Student: The target is the Bacillus thiamine biosynthesis protein ThiF.

Target sequence: MRCEAGEKIEIISKSYLSLFSRQQFHQFFNEQENIVYIDTGNDAVDLIKGNPSEETIKQQEESGYTGQTVTGLRVKGETILAPVAELYPDVLTDEDTIAPSDISCDQVIVSQPQRRITNQYSALAVNNMLNFIVNQYLIVNHHMVFHAKKGYSRAFPVTEEQRQLFNLTNKGIKE

Starting binder: GYRKIAKKLGEKALDAIYVEHDEEKEQETYNQLVKLLFKVNKKRRKNPGSKELSKSVNYILDILGDLVSEAQEVFN

Predicted starting complex, target first:
Amino acid sequence: MRCEAGEKIEIISKSYLSLFSRQQFHQFFNEQENIVYIDTGNDAVDLIKGNPSEETIKQQEESGYTGQTVTGLRVKGETILAPVAELYPDVLTDEDTIAPSDISCDQVIVSQPQRRITNQYSALAVNNMLNFIVNQYLIVNHHMVFHAKKGYSRAFPVTEEQRQLFNLTNKGIKE
Amino acid sequence: GYRKIAKKLGEKALDAIYVEHDEEKEQETYNQLVKLLFKVNKKRRKNPGSKELSKSVNYILDILGDLVSEAQEVFN
Repeated sequence: MRCEAGEKIEIISKSYLSLFSRQQFHQFFNEQENIVYIDTGNDAVDLIKGNPSEETIKQQEESGYTGQTVTGLRVKGETILAPVAELYPDVLTDEDTIAPSDISCDQVIVSQPQRRITNQYSALAVNNMLNFIVNQYLIVNHHMVFHAKKGYSRAFPVTEEQRQLFNLTNKGIKE
Repeated sequence: GYRKIAKKLGEKALDAIYVEHDEEKEQETYNQLVKLLFKVNKKRRKNPGSKELSKSVNYILDILGDLVSEAQEVFN
């Protein structure tokens, strides 16, 4: 999908989340005539202090390796690519919490650290989007998911329906 | 030139991350760098043989990538 992103298109990249910040960006996106909104988010490490069971240790060791990057697009007031909150509505209502099993008040809420390798996957995914927009005026993928431990990313390309809607909406836009 | 402007914005964003711990300021400064990226690239399209403009685009992309990782390390 060839996008002639000019001076009139707002481009926002969000590399992390507070719930409040995402609500504001989602509203801002829906208020713009022309905008590209790149949002990325990683799952935090599940950290539980105390005397963890073997299962809790394994859960902590397997957590914090996944994430996603979503590119929302509006052109002339038409949403062509759904933003993160339309694909994942829970991002506007959920907060990261320590998963409470039967854990009572003995547990201290700890910071939710990020794994550096997963942060690097996020950074690459955002720059992947920016690189094609900048160098080829092209949005190839609507969104991507990644797993830094398994070492993969999976892209969800812009669909033919989205390309057709973009072309119809973009009729008459000059370079 | 543009790399000097980008460097100042990158340093401002890093200060927001590591010194001020100001998430909103970092996000705002990051988006200013994105706007600069597209401004510089618009000029590069009009002068595609310019090595200086191409270096500036790549420099800004590098800063943006670093900022994504650094901000996630500190603010998440």

All structures and binding outcomes here are computed predictions, not measurements.

In the binder's second helix, Phe38 rests against target Ile11, Ile133 and Val134. Could Phe38→Glu give a tighter hold?

Tutor: No, the predicted hold is looser. The variant has no reliable placement on the target, but a charge probably suits this hydrophobic patch poorly. Phe38 stays.

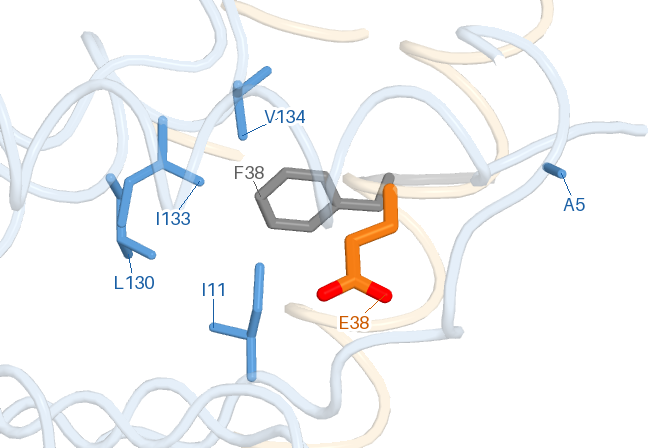
Phe38→Glu near target Ile11, Ile133 and Val134, with the old side chain gray, the new one orange and target residues blue. Each close-up shows one of several predicted models, with close polar atoms joined by dashes; only those that persist from model to model count as bonds in the text.

Student: On the same helix, Tyr30 touches and hydrogen-bonds to target Ser13. Does Tyr30→Phe compromise recognition?

Tutor: Yes, predicted recognition suffers greatly, so tyrosine stays. The new contacts are uncertain, but only the hydroxyl is removed, which suggests that this polar group matters.

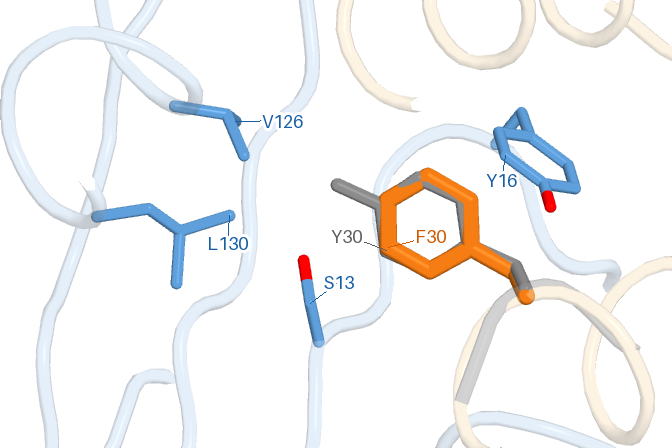
Tyr30→Phe beside target Ser13, Tyr16, Val126 and Leu130.

Student: Glu73, in the binder's third helix, grazes target Gln114, Arg116 and Asn119. Does Glu73→Val make a worse binder than the parent sequence?

Tutor: Yes, it is predicted to bind worse and is dropped. No dependable bound arrangement emerges; perhaps an acid suits the surroundings of target Arg116 better than a hydrophobic branch.

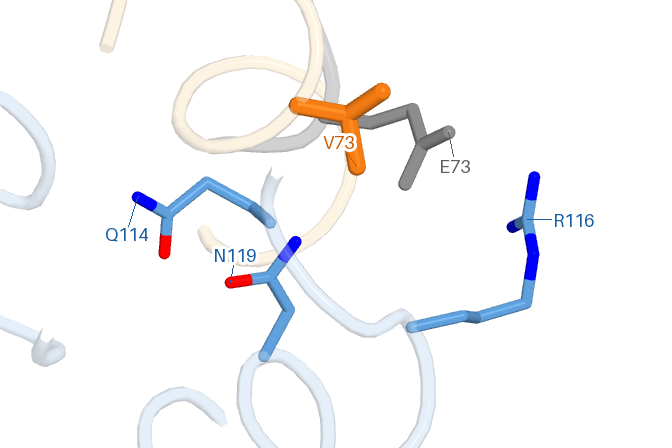
Glu73→Val near target Gln114, Arg116 and Asn119.

Student: Does Glu73→Asp, at that same lightly touching position, strengthen binding?

Tutor: No, predicted binding stays about the same. Aspartate forms a salt bridge with target Arg116 and a hydrogen bond to Asn119. Keeping the negative charge may be enough, and Glu73 remains.

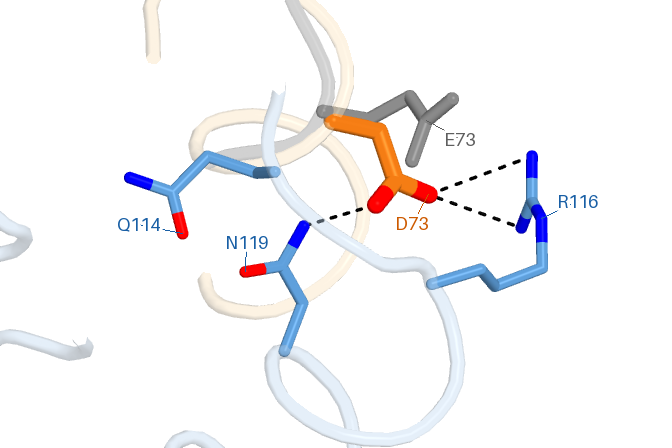
Glu73→Asp near target Gln114, Arg116 and Asn119.

Student: Gly65, in the third helix, scarcely reaches target Ala123 and Asn127. True or false: the Gly65→Ser variant and the parent sequence bind about equally?

Tutor: True, as modelled. Serine settles against target Asn127, so there seems to be room for a small side chain, though without benefit. Glycine stays.

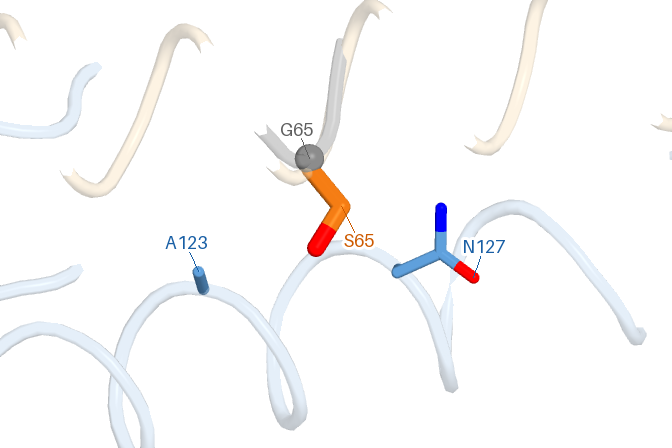
Gly65→Ser beside target Ala123 and Asn127.

Student: A turn along, binder Val68 contacts target Ser15, Ala123 and Val126. How does Val68→Ile affect affinity?

Tutor: It has no discernible effect on computed affinity. Isoleucine meets the same residues, so its extra carbon apparently adds little. Valine is retained.

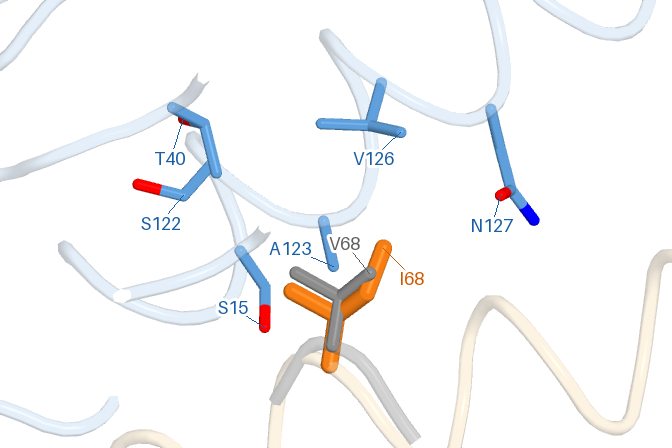
Val68→Ile among target Ser15, Ala123 and Val126.

Student: Glu23, in the second helix, forms a salt bridge with target Lys14 and lies against target Tyr16, which its backbone also hydrogen-bonds. Could Glu23→Leu tighten the hold?

Tutor: No, the expected hold is similar, and Glu23 stays. Leucine still touches target Tyr16, but both polar links go, as does binder Gln27's bond to the target Ser13 backbone. Those links may be dispensable, or leucine's packing may compensate.

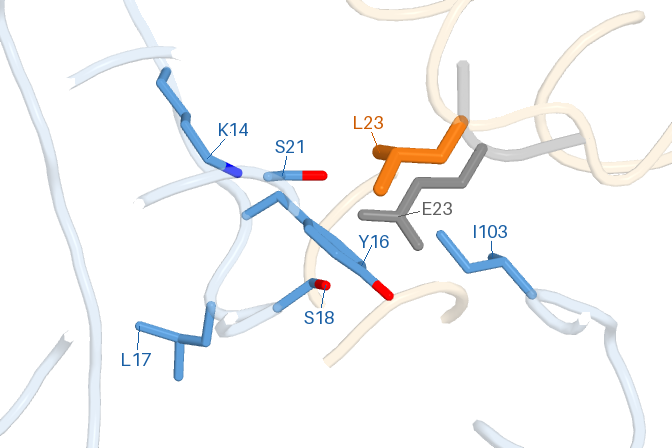
Glu23→Leu near target Lys14 and Tyr16.

Student: Ser69, in the third helix, only brushes target Asn119, Gln120 and Ala123. Does Ser69→Val compromise recognition?

Tutor: No, predicted recognition improves greatly, and this variant becomes the parent sequence. Valine nestles against target Arg116, Asn119 and Gln120. That arginine also gains a salt bridge with binder Glu70 and contact with binder Glu73. Filling this space probably outweighs the contacts lost, between binder Val68 and target Val126 and between binder Gln72 and target Tyr16 and Asn42.

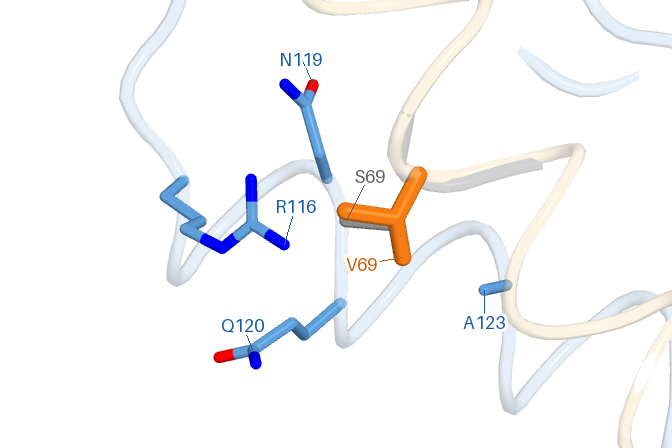
Ser69→Val beside target Arg116, Asn119, Gln120 and Ala123.

Student: Lys46, in the second helix, has no lasting target contact. Is the binder worse after Lys46→Glu?

Tutor: No, it is predicted to bind about the same. Glutamate finds no steady partner either, which likely explains why reversing the charge matters little. Lysine stays.

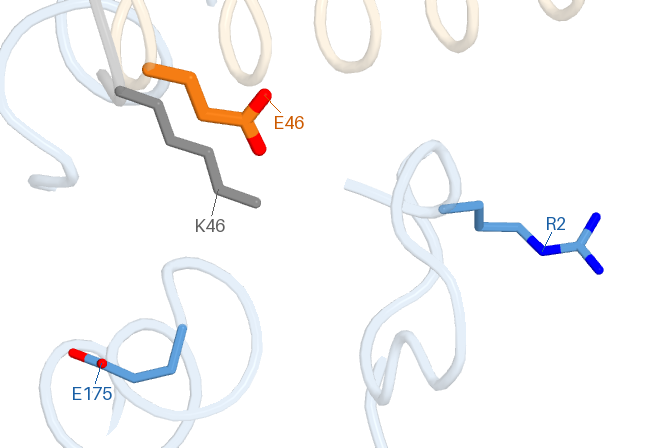
Lys46→Glu with target Arg2 and Glu175.

Student: In the current parent sequence, Val68 leans on target Ala123. Does Val68→Ala strengthen binding?

Tutor: No, modelled binding gets far weaker, so valine stays. The variant cannot be placed with confidence. Since isoleucine is tolerated in the earlier trial, this position probably needs more hydrophobic bulk than alanine offers.

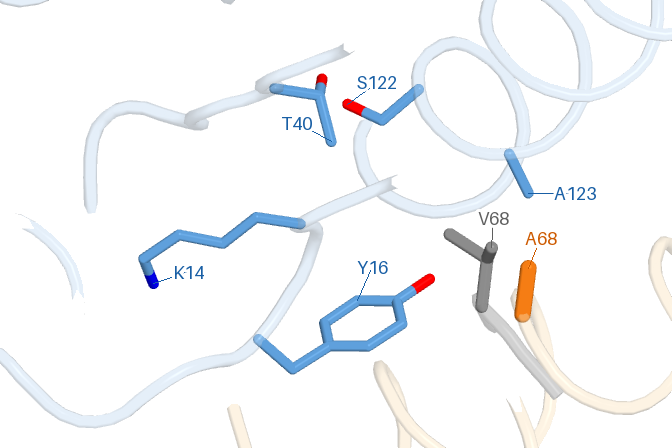
Val68→Ala near target Ser122 and Ala123.

Student: Binder Tyr30 still sits against target Ser13. True or false: the Tyr30→Lys variant binds about as well as the parent sequence?

Tutor: False; it is predicted to bind far worse and is dropped. Lysine makes no stable contact, and the binder shifts. Binder Glu23 loses its packing against target Tyr16, and binder Gln27 loses target Phe25 and the Ser13 backbone bond. Taken with the phenylalanine trial, this suggests that the position favors a ring bearing a hydroxyl.

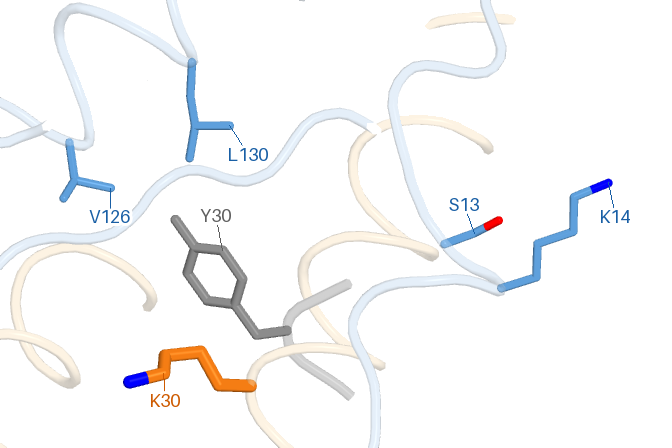
Tyr30→Lys near target Ser13, Lys14, Val126 and Leu130.

Student: Back at binder Lys46, which lacks a steady target partner, what does Lys46→Asp do to affinity?

Tutor: Nothing discernible in the predictions. Aspartate also remains unengaged, consistent with a position outside the interface. The parent sequence is unchanged.

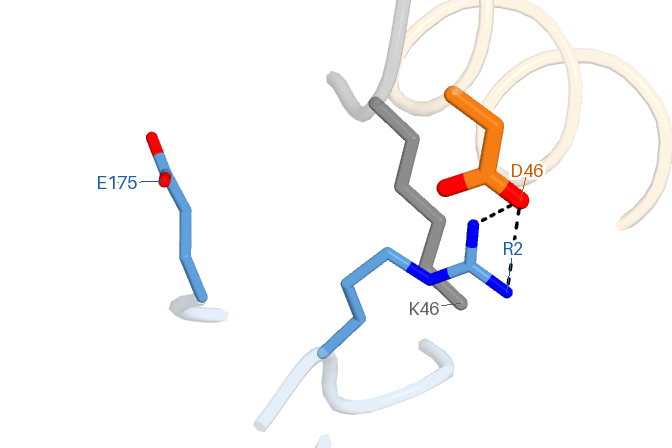
Lys46→Asp with target Arg2 and Glu175.

Student: Gln27, in the second helix, hydrogen-bonds to target Tyr16 and the Ser13 backbone, and touches Lys14, Tyr16 and Phe25. Could Gln27→Trp give a tighter hold?

Tutor: No, the computed hold is looser, so glutamine stays. Tryptophan lies against target Ile12 and Phe25, and binder Gln72 regains target Tyr16. That packing seemingly cannot make up for the lost hydrogen bonds and contacts.

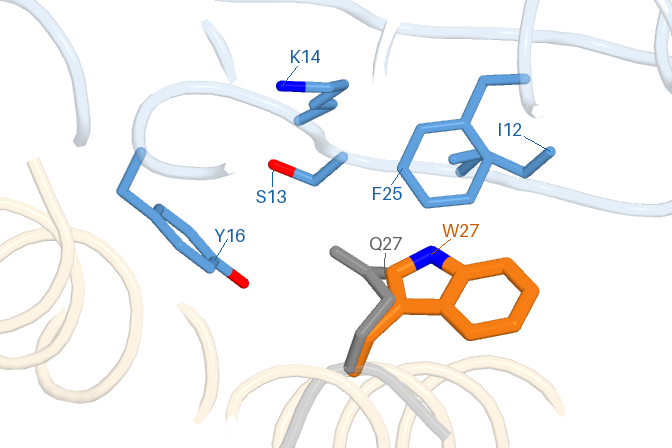
Gln27→Trp among target Ile12, Ser13, Lys14, Tyr16 and Phe25.

Student: Further along that helix, Asn41 touches target Val134 and hydrogen-bonds to its backbone. Does Asn41→Val compromise recognition?

Tutor: No, predicted recognition improves, and the mutation joins the parent sequence. Valine contacts target Val134 and Tyr137, while binder Arg44 takes over bonding to the Val134 backbone. Binder Arg45 trades its hydrogen bond to target Tyr137 for a salt bridge with target Glu4. A nonpolar side chain plausibly fits these neighbors well while arginine satisfies the backbone.

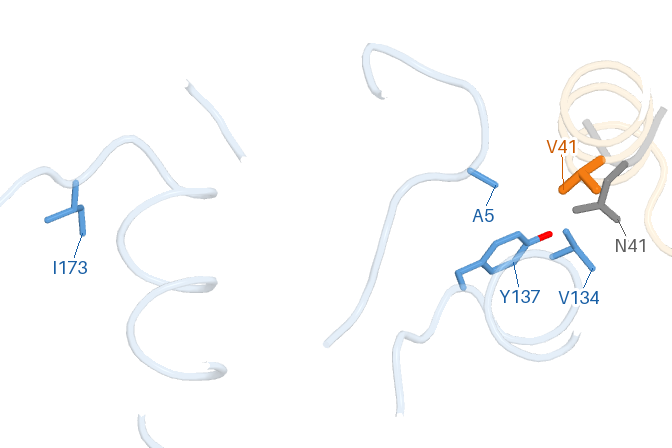
Asn41→Val beside target Val134 and Tyr137.

Student: Binder Phe38 now touches target Ala5, Gly6, Ile11, Ile133 and Val134. Is the binder worse after Phe38→Tyr?

Tutor: Yes, it is predicted to bind far worse, and phenylalanine stays. Tyrosine hydrogen-bonds to the target Glu7 backbone but keeps only the Ile11 packing. As with glutamate, a polar group seems poorly suited to this patch.

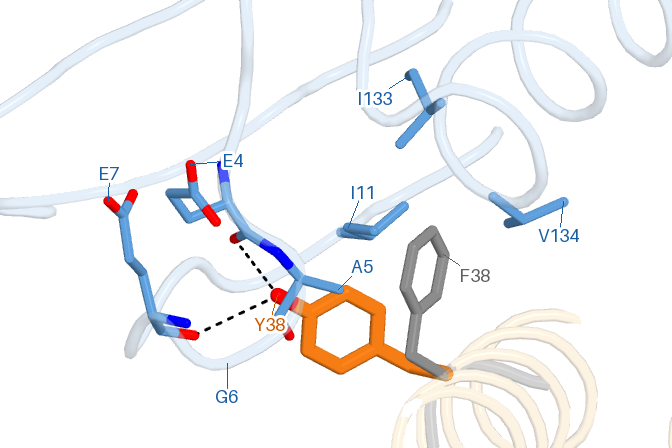
Phe38→Tyr among target Glu7, Ile11, Ile133 and Val134.

Student: Binder Val69 fits against target Arg116, Asn119 and Gln120. Does Val69→His strengthen binding?

Tutor: No, expected binding is far weaker, so valine stays. Histidine keeps target Asn119 and Gln120 but loses Arg116, whose salt bridge with binder Glu70 also goes. Although binder Leu61 gains contact with target Val134, the larger, polar ring probably upsets the fit around the arginine.

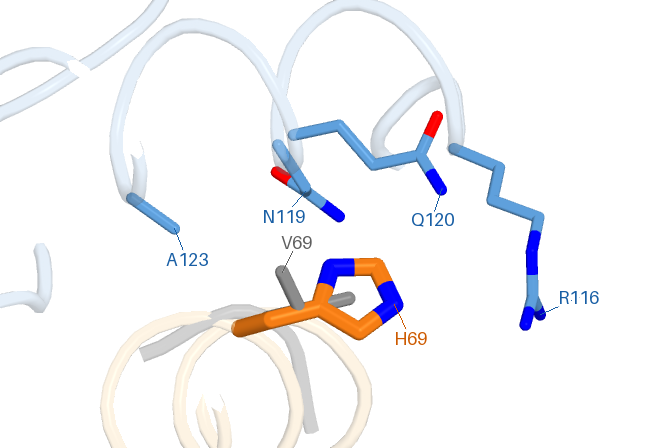
Val69→His beside target Arg116, Asn119 and Gln120.

Student: Leu61, in the third helix, touches target Leu130 and hydrogen-bonds through its own backbone to target Asn127. True or false: the Leu61→Phe variant and the parent sequence bind about equally?

Tutor: False; the variant is predicted to bind better and is carried forward. Phenylalanine keeps the backbone bond and spreads across target Asn127, Leu130 and Asn131, while binder Val34 gains target Leu130. Binder Arg45 swaps target Glu4 for the Val134 and Asn135 backbones, binder Val41 loses target Tyr137, and binder Arg44 loses its Val134 bond. Broader coverage of the target helix likely explains the gain.

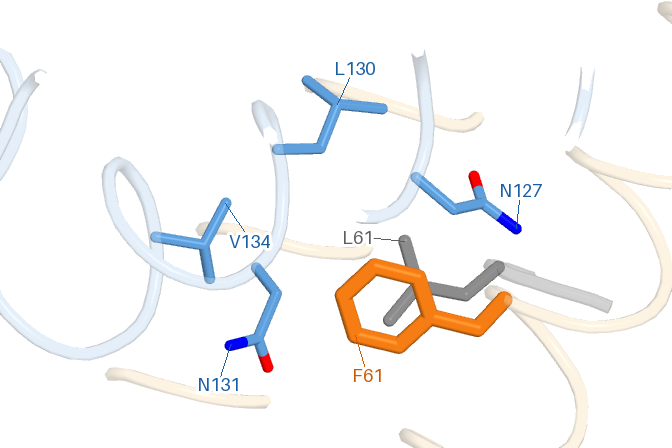
Leu61→Phe against target Asn127, Leu130, Asn131 and Val134.

Student: Which design is best overall?

Tutor: The one combining Ser69→Val, Asn41→Val and Leu61→Phe. It is predicted to bind far better than the start, with a confidently modelled interface.

Its sequence: GYRKIAKKLGEKALDAIYVEHDEEKEQETYNQLVKLLFKVVKKRRKNPGSKELSKSVNYIFDILGDLVVEAQEVFN

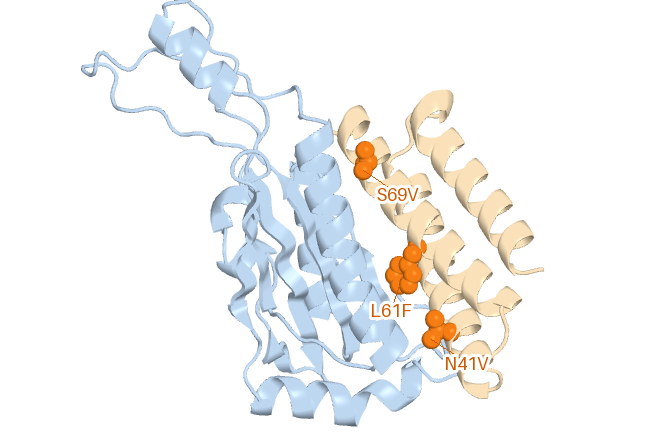
The final complex, with the target pale blue, the binder pale orange and side chains that differ from the start as orange spheres.

Student: What does this target want from a binder?

Tutor: The predictions favor an interface carried by the binder's second and third helices. On the second, they favor a nonpolar ring at position 38 against target Ile11, Ile133 and Val134, with valine nearby at 41. Around target Ser13, they prefer side chains that both pack and hydrogen-bond: tyrosine at 30 and glutamine at 27.

On the third, they favor phenylalanine at 61 over target Leu130, valine or isoleucine at 68 by target Ala123, and compact valine at 69, with acids at 70 and 73 facing target Arg116. Position 70's role rests on contacts alone.

Binder positions 23, 46 and 65 tolerate the mutations tried. The predictions argue against adding polarity at 38, replacing the tyrosine at 30, shrinking 68, removing the charge at 73, or putting bulky rings at 27 or 69.